Scientist: A tyrosine sits near the end of a long helix in our target, a BlaI/MecI/CopY family transcriptional regulator from Streptomyces. How does the starting minibinder meet it?

Target: MTSRSAASLRARYVEQAVSDLAENRRRQRELAEKIKMLEQEETLLMDILTLAERYEEANPSPLPEQAERRPVAARVKAGATEKSRQPLLGDALIELLGTHGEPRSAKALRDELMERNPDRSPTPQVVRNTLESLVAKGRIRRHKRERSVSYTLAGRVTG

Starting binder: SREEFAREVLDLARRMFPGDEELDRIAARILAAGDDDEAFNEGLNELLRYQIRQALGDSAEELDDDEAYNEAEDKAPPAAIQLIRLVRAMKPN

Predicted starting complex, target first:
Amino acid sequence: MTSRSAASLRARYVEQAVSDLAENRRRQRELAEKIKMLEQEETLLMDILTLAERYEEANPSPLPEQAERRPVAARVKAGATEKSRQPLLGDALIELLGTHGEPRSAKALRDELMERNPDRSPTPQVVRNTLESLVAKGRIRRHKRERSVSYTLAGRVTG
Amino acid sequence: SREEFAREVLDLARRMFPGDEELDRIAARILAAGDDDEAFNEGLNELLRYQIRQALGDSAEELDDDEAYNEAEDKAPPAAIQLIRLVRAMKPN
Repeated sequence: MTSRSAASLRARYVEQAVSDLAENRRRQRELAEKIKMLEQEETLLMDILTLAERYEEANPSPLPEQAERRPVAARVKAGATEKSRQPLLGDALIELLGTHGEPRSAKALRDELMERNPDRSPTPQVVRNTLESLVAKGRIRRHKRERSVSYTLAGRVTG
Repeated sequence: SREEFAREVLDLARRMFPGDEELDRIAARILAAGDDDEAFNEGLNELLRYQIRQALGDSAEELDDDEAYNEAEDKAPPAAIQLIRLVRAMKPN
């Protein structure tokens, strides 16, 4: 074996090991940053929960139901696994309208949304304004009667 | 008290967005409202719009308030959306 050949092999091995070490350190830095972000969020959530509980005790008509910010006893049964990937409110409302072929009010749609997704509690105002935005974009149609407003999908035929 | 809760909510917001002069300006308006429910509500609305804009960036301008809230509810970190919900609960109507 020549001295040049052994030095070349050793140089390539060292160069690859340096690269692997750098990648490992980069990955560790990335994970440490993610852990830091999660720790900051955990602290914020704990402080928000504490403040919300004090606020509810001082102002006993909280809406939306923040007292139900997934307290363990009341919301464990509700199956909170879907909370991380909820669809946009507009998309959820379109889906609900597609399930029914008849006009639905904002209240009926909100009630059904909350029944299907108890961890999701948009206000009546948010639901109505989202529906009006979908009307303006042509996604749904508004049907106004004397004192009531209802909605259907635009361009969808029954059946 | 309402002022005490508002200060604590604003402290939490400042922890999320440290050193932001727009947030400081909004905070000053909320705390200056005193017992004026309309001024307090207007200040809370400014805070809500600020929080949603932080979550969505410039795309919040393309959305109305309800679309923006819905989008923020999907995209914001859990702590951010929970604070937004608390601020909404504080509005006097």

Colleague: That is the target's Y55, and binder residues F5, A89 and M90 gather around it. Binder helices 1 and 6 also cover the target's nonpolar L44, L45, I48 and L51, while binder E8 and R15 form salt bridges with target R54 and D47. All structures and outcomes here are model predictions, untested by experiment.

Scientist: Each mutant is compared with its parent, the best design so far. What do E4R and E71R do to the starting binder?

Colleague: Predicted affinity is about the same, so the parent stays. The pose shifts, but neither position, in helix 1 or helix 5, has a steady target contact before or after. That may be why reversing both charges matters so little.

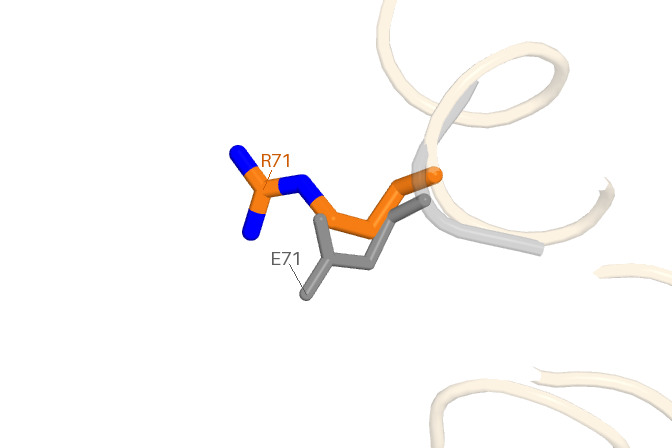
E71R, with the old binder laid onto the new pose, the old side chain gray and the new one orange; target residues, blue in the close-ups, are too distant to appear here. Dashes in these pictures mark polar contacts in a single prediction; the discussion ignores those that don't recur across predictions.

Scientist: What about R25D, Q82E and R88Y?

Colleague: The modelled interaction gets much stronger, and this mutant becomes the parent. In helix 6, R88 has no steady partner, whereas Y88 lies against target N129, E132 and S133, with a hydrogen bond to N129 and a backbone hydrogen bond with S133. Tyrosine offers both a broad ring and a polar tip, which plausibly suits this polar helix. D25 stays out of contact, and E82 touches target L45 as Q82 does.

The pose also shifts, bringing binder D65 to target Q125, Y69 to E132 and N70 to K144. Y88 looks like the main contributor, though the mutations are not separated.

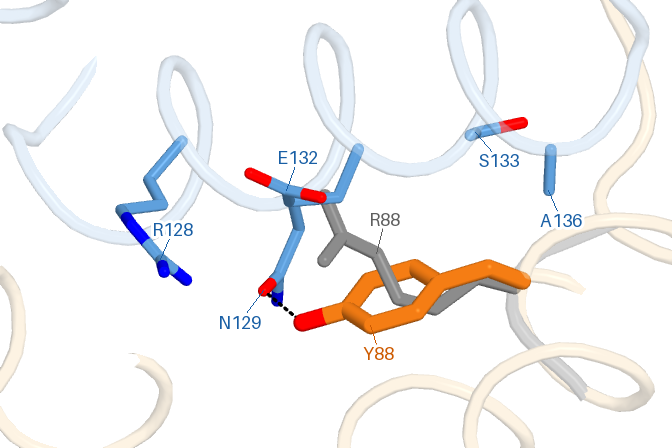
R88Y beside target N129, E132 and S133, with the old binder laid onto the new pose.

Scientist: How does a mutant with F5P, R15I and Y69R fare?

Colleague: It is far less likely to bind, by the model, and no reliable pose emerges. In the parent, F5 rests against target L51, R54, Y55 and A58, R15 pairs with D47, and Y69 touches R128 and E132. Proline removes a ring and can disrupt helix 1, isoleucine cannot form the salt bridge, and R69 would put a positive charge near target R128. Any of these could contribute.

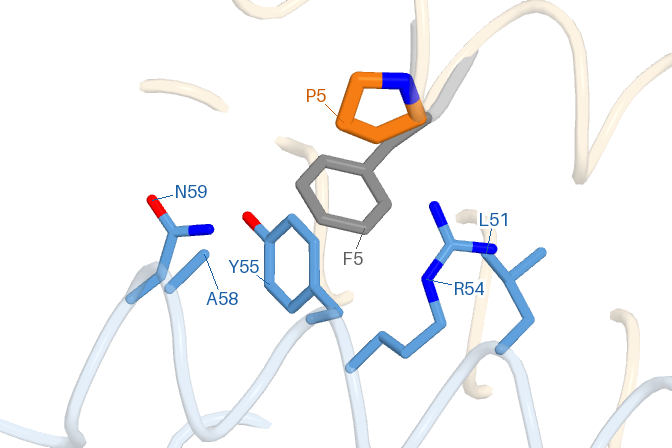
F5P laid onto the parent's pose, near target L51, R54, Y55 and A58.

Scientist: And D74N with P78R?

Colleague: That pair is predicted to weaken binding greatly, leaving the binder's placement uncertain. The parent's D74, in helix 5, forms a salt bridge with target K144, and asparagine lacks the charge for it. P78 sits against target E41 and L45 at the start of helix 6, where compact proline may fit better than a long arginine.

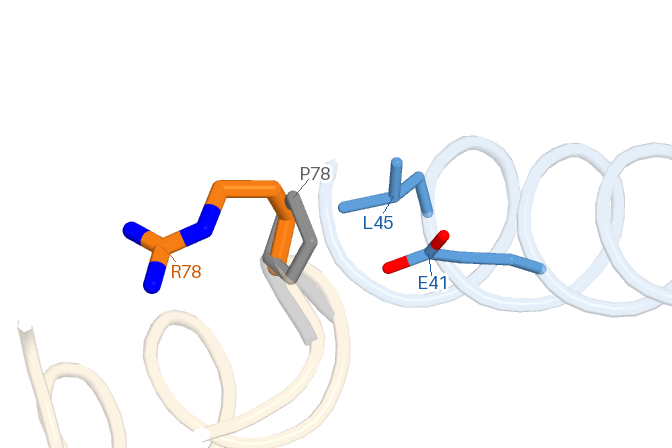
P78R laid onto the parent's pose, beside target E41 and L45.

Scientist: Suppose the mutations are E3A, F5H and Y88R.

Colleague: Predicted affinity is much lower. Position 3 has no steady contact either way. The smaller, more polar H5 keeps only target Y55 among the partners of F5, and R88 loses the hold that Y88 has on N129, E132 and S133. The pose shifts, and although binder L12 gains D47 and L51, the contacts that arrived with Y88 at D65, Y69 and N70 disappear. Either ring replacement could be responsible.

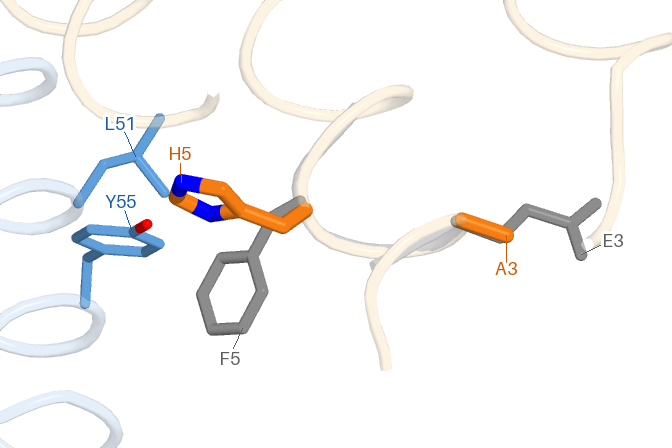
F5H and E3A with target L51 and Y55, the old binder laid onto the new pose.

Scientist: What happens with E71Q and E73Y in helix 5?

Colleague: The modelled interaction gets much weaker. E73 forms salt bridges with R142 and K144 on a target strand, while Y73 merely leans against R142. E71 only grazes target R147, and Q71 has no steady contact. Binder A89 also loses target A136. I infer that this basic patch prefers a negative charge, especially at position 73.

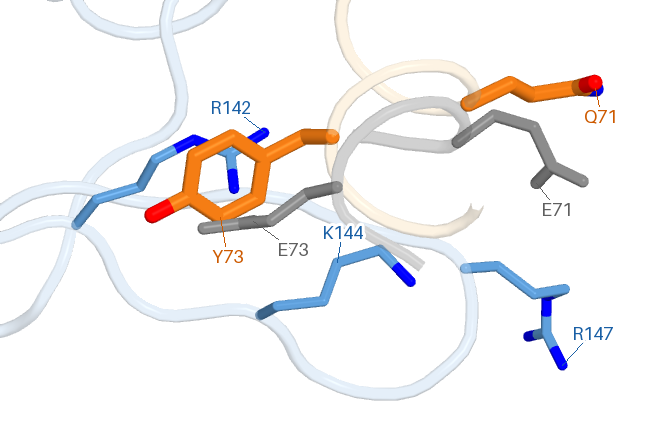
E73Y and E71Q near target R142, K144 and R147.

Scientist: How about F5M, Y69L and N70R together?

Colleague: This mutant is predicted to bind far more weakly, with no dependable pose to inspect. It gives up the ring at position 5 and the one beside target R128 and E132. It also replaces N70, which touches target V149 and makes a backbone hydrogen bond with K144. An arginine there may be repelled by the basic patch, but the effects cannot be untangled.

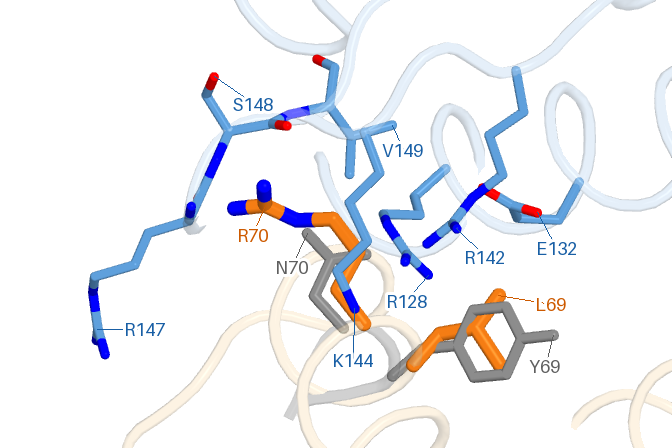
N70R and Y69L laid onto the parent's pose, near target R128, E132, K144 and V149.

Scientist: What do D58L and A89R do?

Colleague: They are predicted to strengthen binding, and both are carried into a new parent. Position 58, in a loop, has no steady target contact in either form. A89 touches target A136 and makes a backbone hydrogen bond with Y55. R89 reaches further, lying along Y55, A136 and K137, forming a salt bridge with E56, and hydrogen bonding to S61 and the backbone of N59. Its long stem and charged tip seem well matched to this junction.

Elsewhere, binder L63 gains a backbone hydrogen bond with target R128 and E67 a salt bridge with R147, though R85 comes near the like-charged R142. The D65 contact with Q125 goes, as do Y69 with E132 and A79's side-on contact with E41. R89 is the likelier source of the gain, without being isolated.

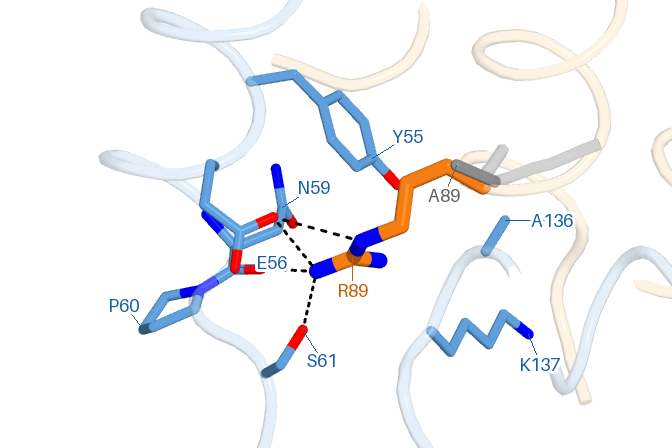
A89R among target Y55, E56, N59, S61, A136 and K137.

Scientist: On that parent, what comes of D66M and L83F?

Colleague: Predicted affinity is lower. In helix 5, M66 still touches target R128 but cannot make the salt bridge of D66. In helix 6, L83 sits against target I48, which the larger F83 hardly reaches. Both lost charge pairing and poorer fit are plausible causes.

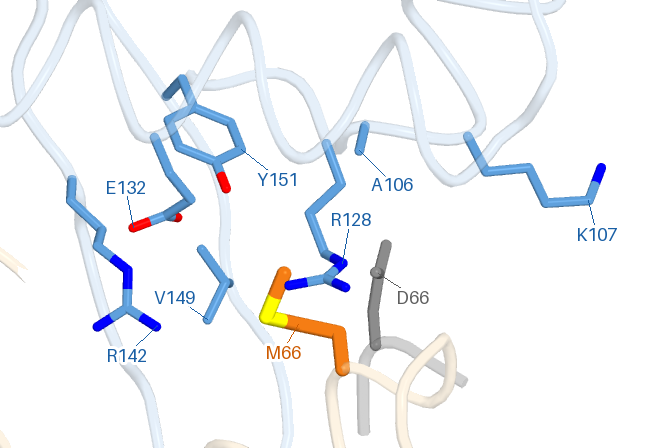
D66M with target R128 and neighbors including E132 and R142.

Scientist: And E8Q, D37S and D64E?

Colleague: The modelled interaction is essentially unchanged, so they are not kept. Q8 stays against target L51 and exchanges the salt bridge to R54 for a hydrogen bond. Position 37 remains out of contact. In helix 4, D64 touches target P124, while the longer E64 touches Q125 and hydrogen bonds to its backbone. These look like roughly even trades.

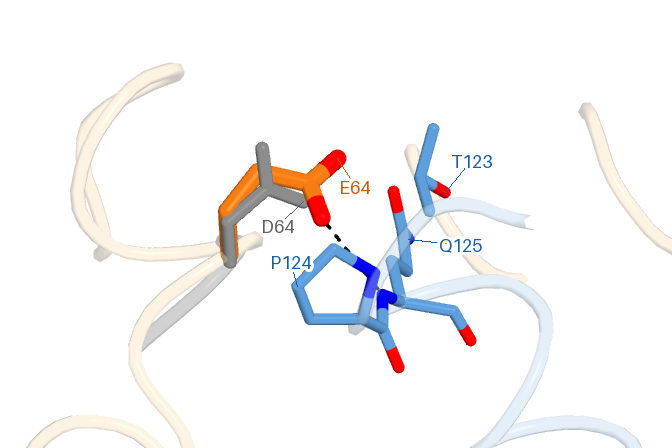
D64E beside target T123, P124 and Q125.

Scientist: What is the result of L12F with N93P?

Colleague: The mutant is much less likely to bind, by the model. L12 contacts target I48, and F12 spreads onto D47 and L51 too. Binder L86 gains I48 and M90 gains L51, but F5 loses L51, R54 and A58. The added bulk may pry F5 from its seat. At the binder's end, N93 brushes target L88 and K137, and P93 only K137, which seems the smaller change.

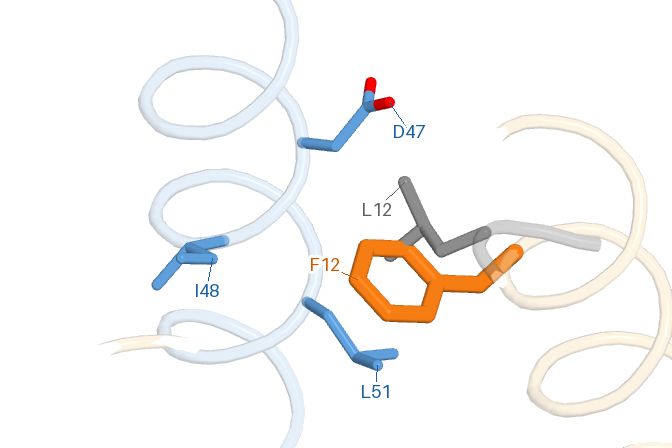
L12F against target D47, I48 and L51.

Scientist: How do N70M and E71Y compare with the parent?

Colleague: They are predicted to weaken binding. N70 has a backbone hydrogen bond with target K144, bonds to the backbone of R147, and touches R147 and V149. M70 retains only V149. In this parent E71 forms a salt bridge with R147, whereas Y71 just rests against it. Larger, less polar side chains apparently do not make up for those bonds.

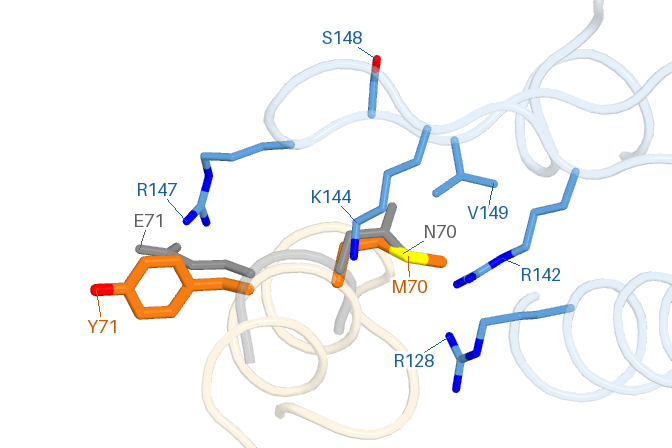
N70M and E71Y near target K144, R147 and V149.

Scientist: What about F5M, E8L and D74H?

Colleague: Predicted affinity is far lower. M5 keeps target L51 and Y55 but loses R54 and A58. L8 keeps L51 without the salt bridge to R54, and H74 only skims K144, the salt-bridge partner of D74. Binder N70 and E73 also lose their bonds to K144, while R89 loses S61 and gains a backbone hydrogen bond with Y55. The cost may be spread over both patches.

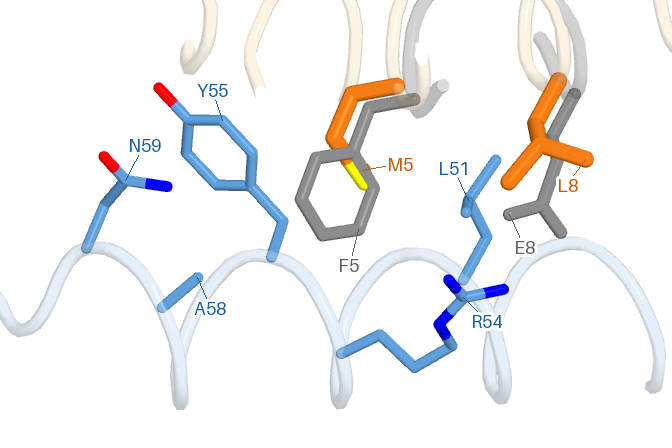
F5M and E8L beside target L51, R54, Y55 and A58.

Scientist: Does anything change with K91M and P92Y in the tail?

Colleague: The mutant is about as likely to bind as the parent, by the model, and the parent stays. M91 keeps the contact with target S133 and the backbone hydrogen bond with K137, adding N129. P92 grazes K137, while Y92 meets target L88. Binder L48 gains N129 and L86 gains Y55, but E67 loses its salt bridge to R147. Gains and losses may cancel.

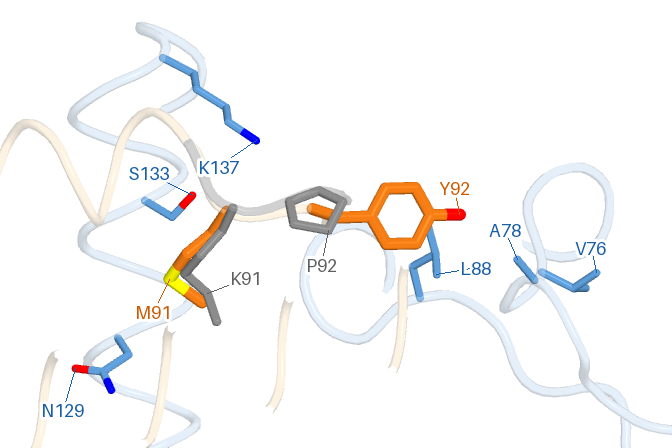
K91M and P92Y near target L88, N129, S133 and K137.

Scientist: And F5A with L12Q?

Colleague: The modelled interaction gets far weaker, and the binder has no trustworthy placement. Alanine leaves little to cover target L51, R54, Y55 and A58, and glutamine puts a polar group where L12 meets I48. Helix 1 probably depends on this nonpolar face.

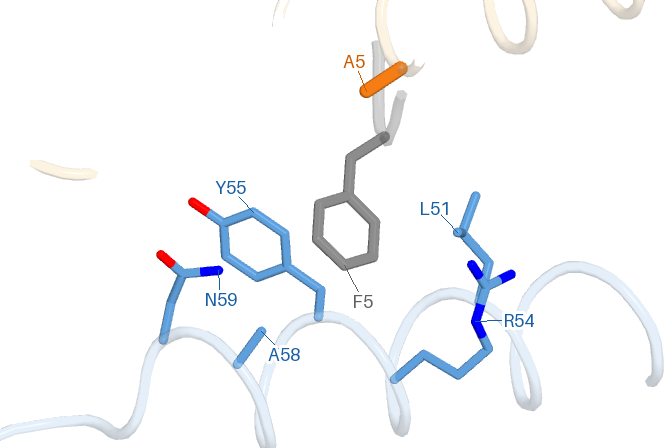
F5A laid onto the parent's pose, facing target L51, R54, Y55 and A58.

Scientist: Where do D37S, P77R and Y88K lead?

Colleague: To much lower predicted affinity. S37 again makes no steady contact. In the loop before helix 6, R77 forms a salt bridge with target E41, which P77 hardly touches. However, K88 keeps only E132, dropping the tyrosine's contacts and hydrogen bonds with N129 and S133. Binder K91 loses S133 as well, while L86 gains Y55. As with Y88R, a flexible positive side chain seems a poor substitute for the ring, though losing the rigid proline may also matter.

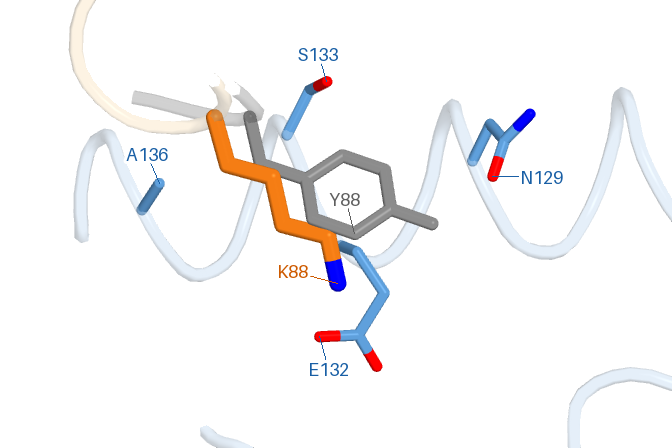
Y88K beside target N129, E132, S133 and A136.

Scientist: What do D64E and M90L give?

Colleague: A mutant predicted to bind more weakly. E64 again moves from target P124 to Q125. L90 still touches target Y55, as M90 does, and binder K91 loses S133. Since D64E also appears in a neutral mutant, suspicion falls on the branched leucine, but the contacts do not explain the result well.

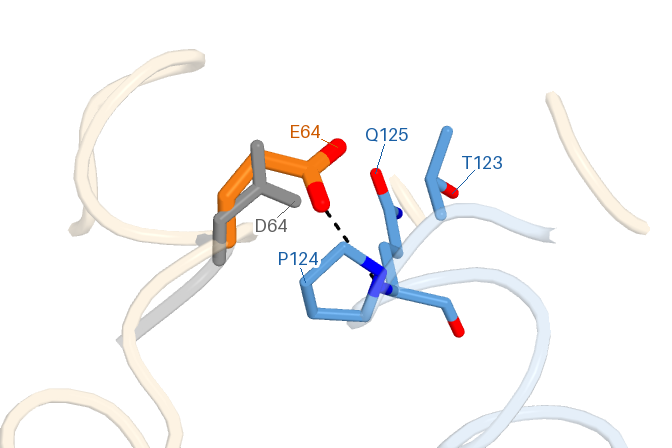
D64E near target P124 and Q125.

Scientist: Which design is best overall?

Colleague: The one carrying R25D, D58L, Q82E, R88Y and A89R. It is predicted to bind far more tightly than the starting binder, and its modelled interface is confident.

Best design: SREEFAREVLDLARRMFPGDEELDDIAARILAAGDDDEAFNEGLNELLRYQIRQALGLSAEELDDDEAYNEAEDKAPPAAIELIRLVYRMKPN

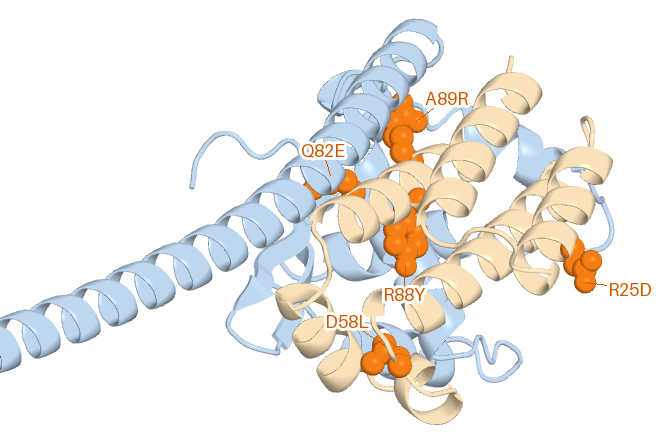
The final complex, with the target pale blue, the binder pale orange and the side chains that differ from the start as orange spheres.

Scientist: So what does this target want from a binder?

Colleague: Bearing in mind that the mutations come in groups, the predictions favor a well-fitted nonpolar face along the target helix from L44 to A58: phenylalanine at binder position 5, leucines at 12, 83 and 86, and methionine at 90. They favor tyrosine at 88 against target N129, E132 and S133, and arginine at 89 reaching E56, N59 and S61. Opposite the target's basic R128, R142, K144 and R147, they favor acidic residues at 66, 71, 73 and 74, with asparagine at 70 for hydrogen bonding.

They argue against losing the rings at 5 and 88, adding bulk at 12 or 83, and neutralizing the acidic face of helix 5. Extra contacts seem to offer little when they displace existing ones.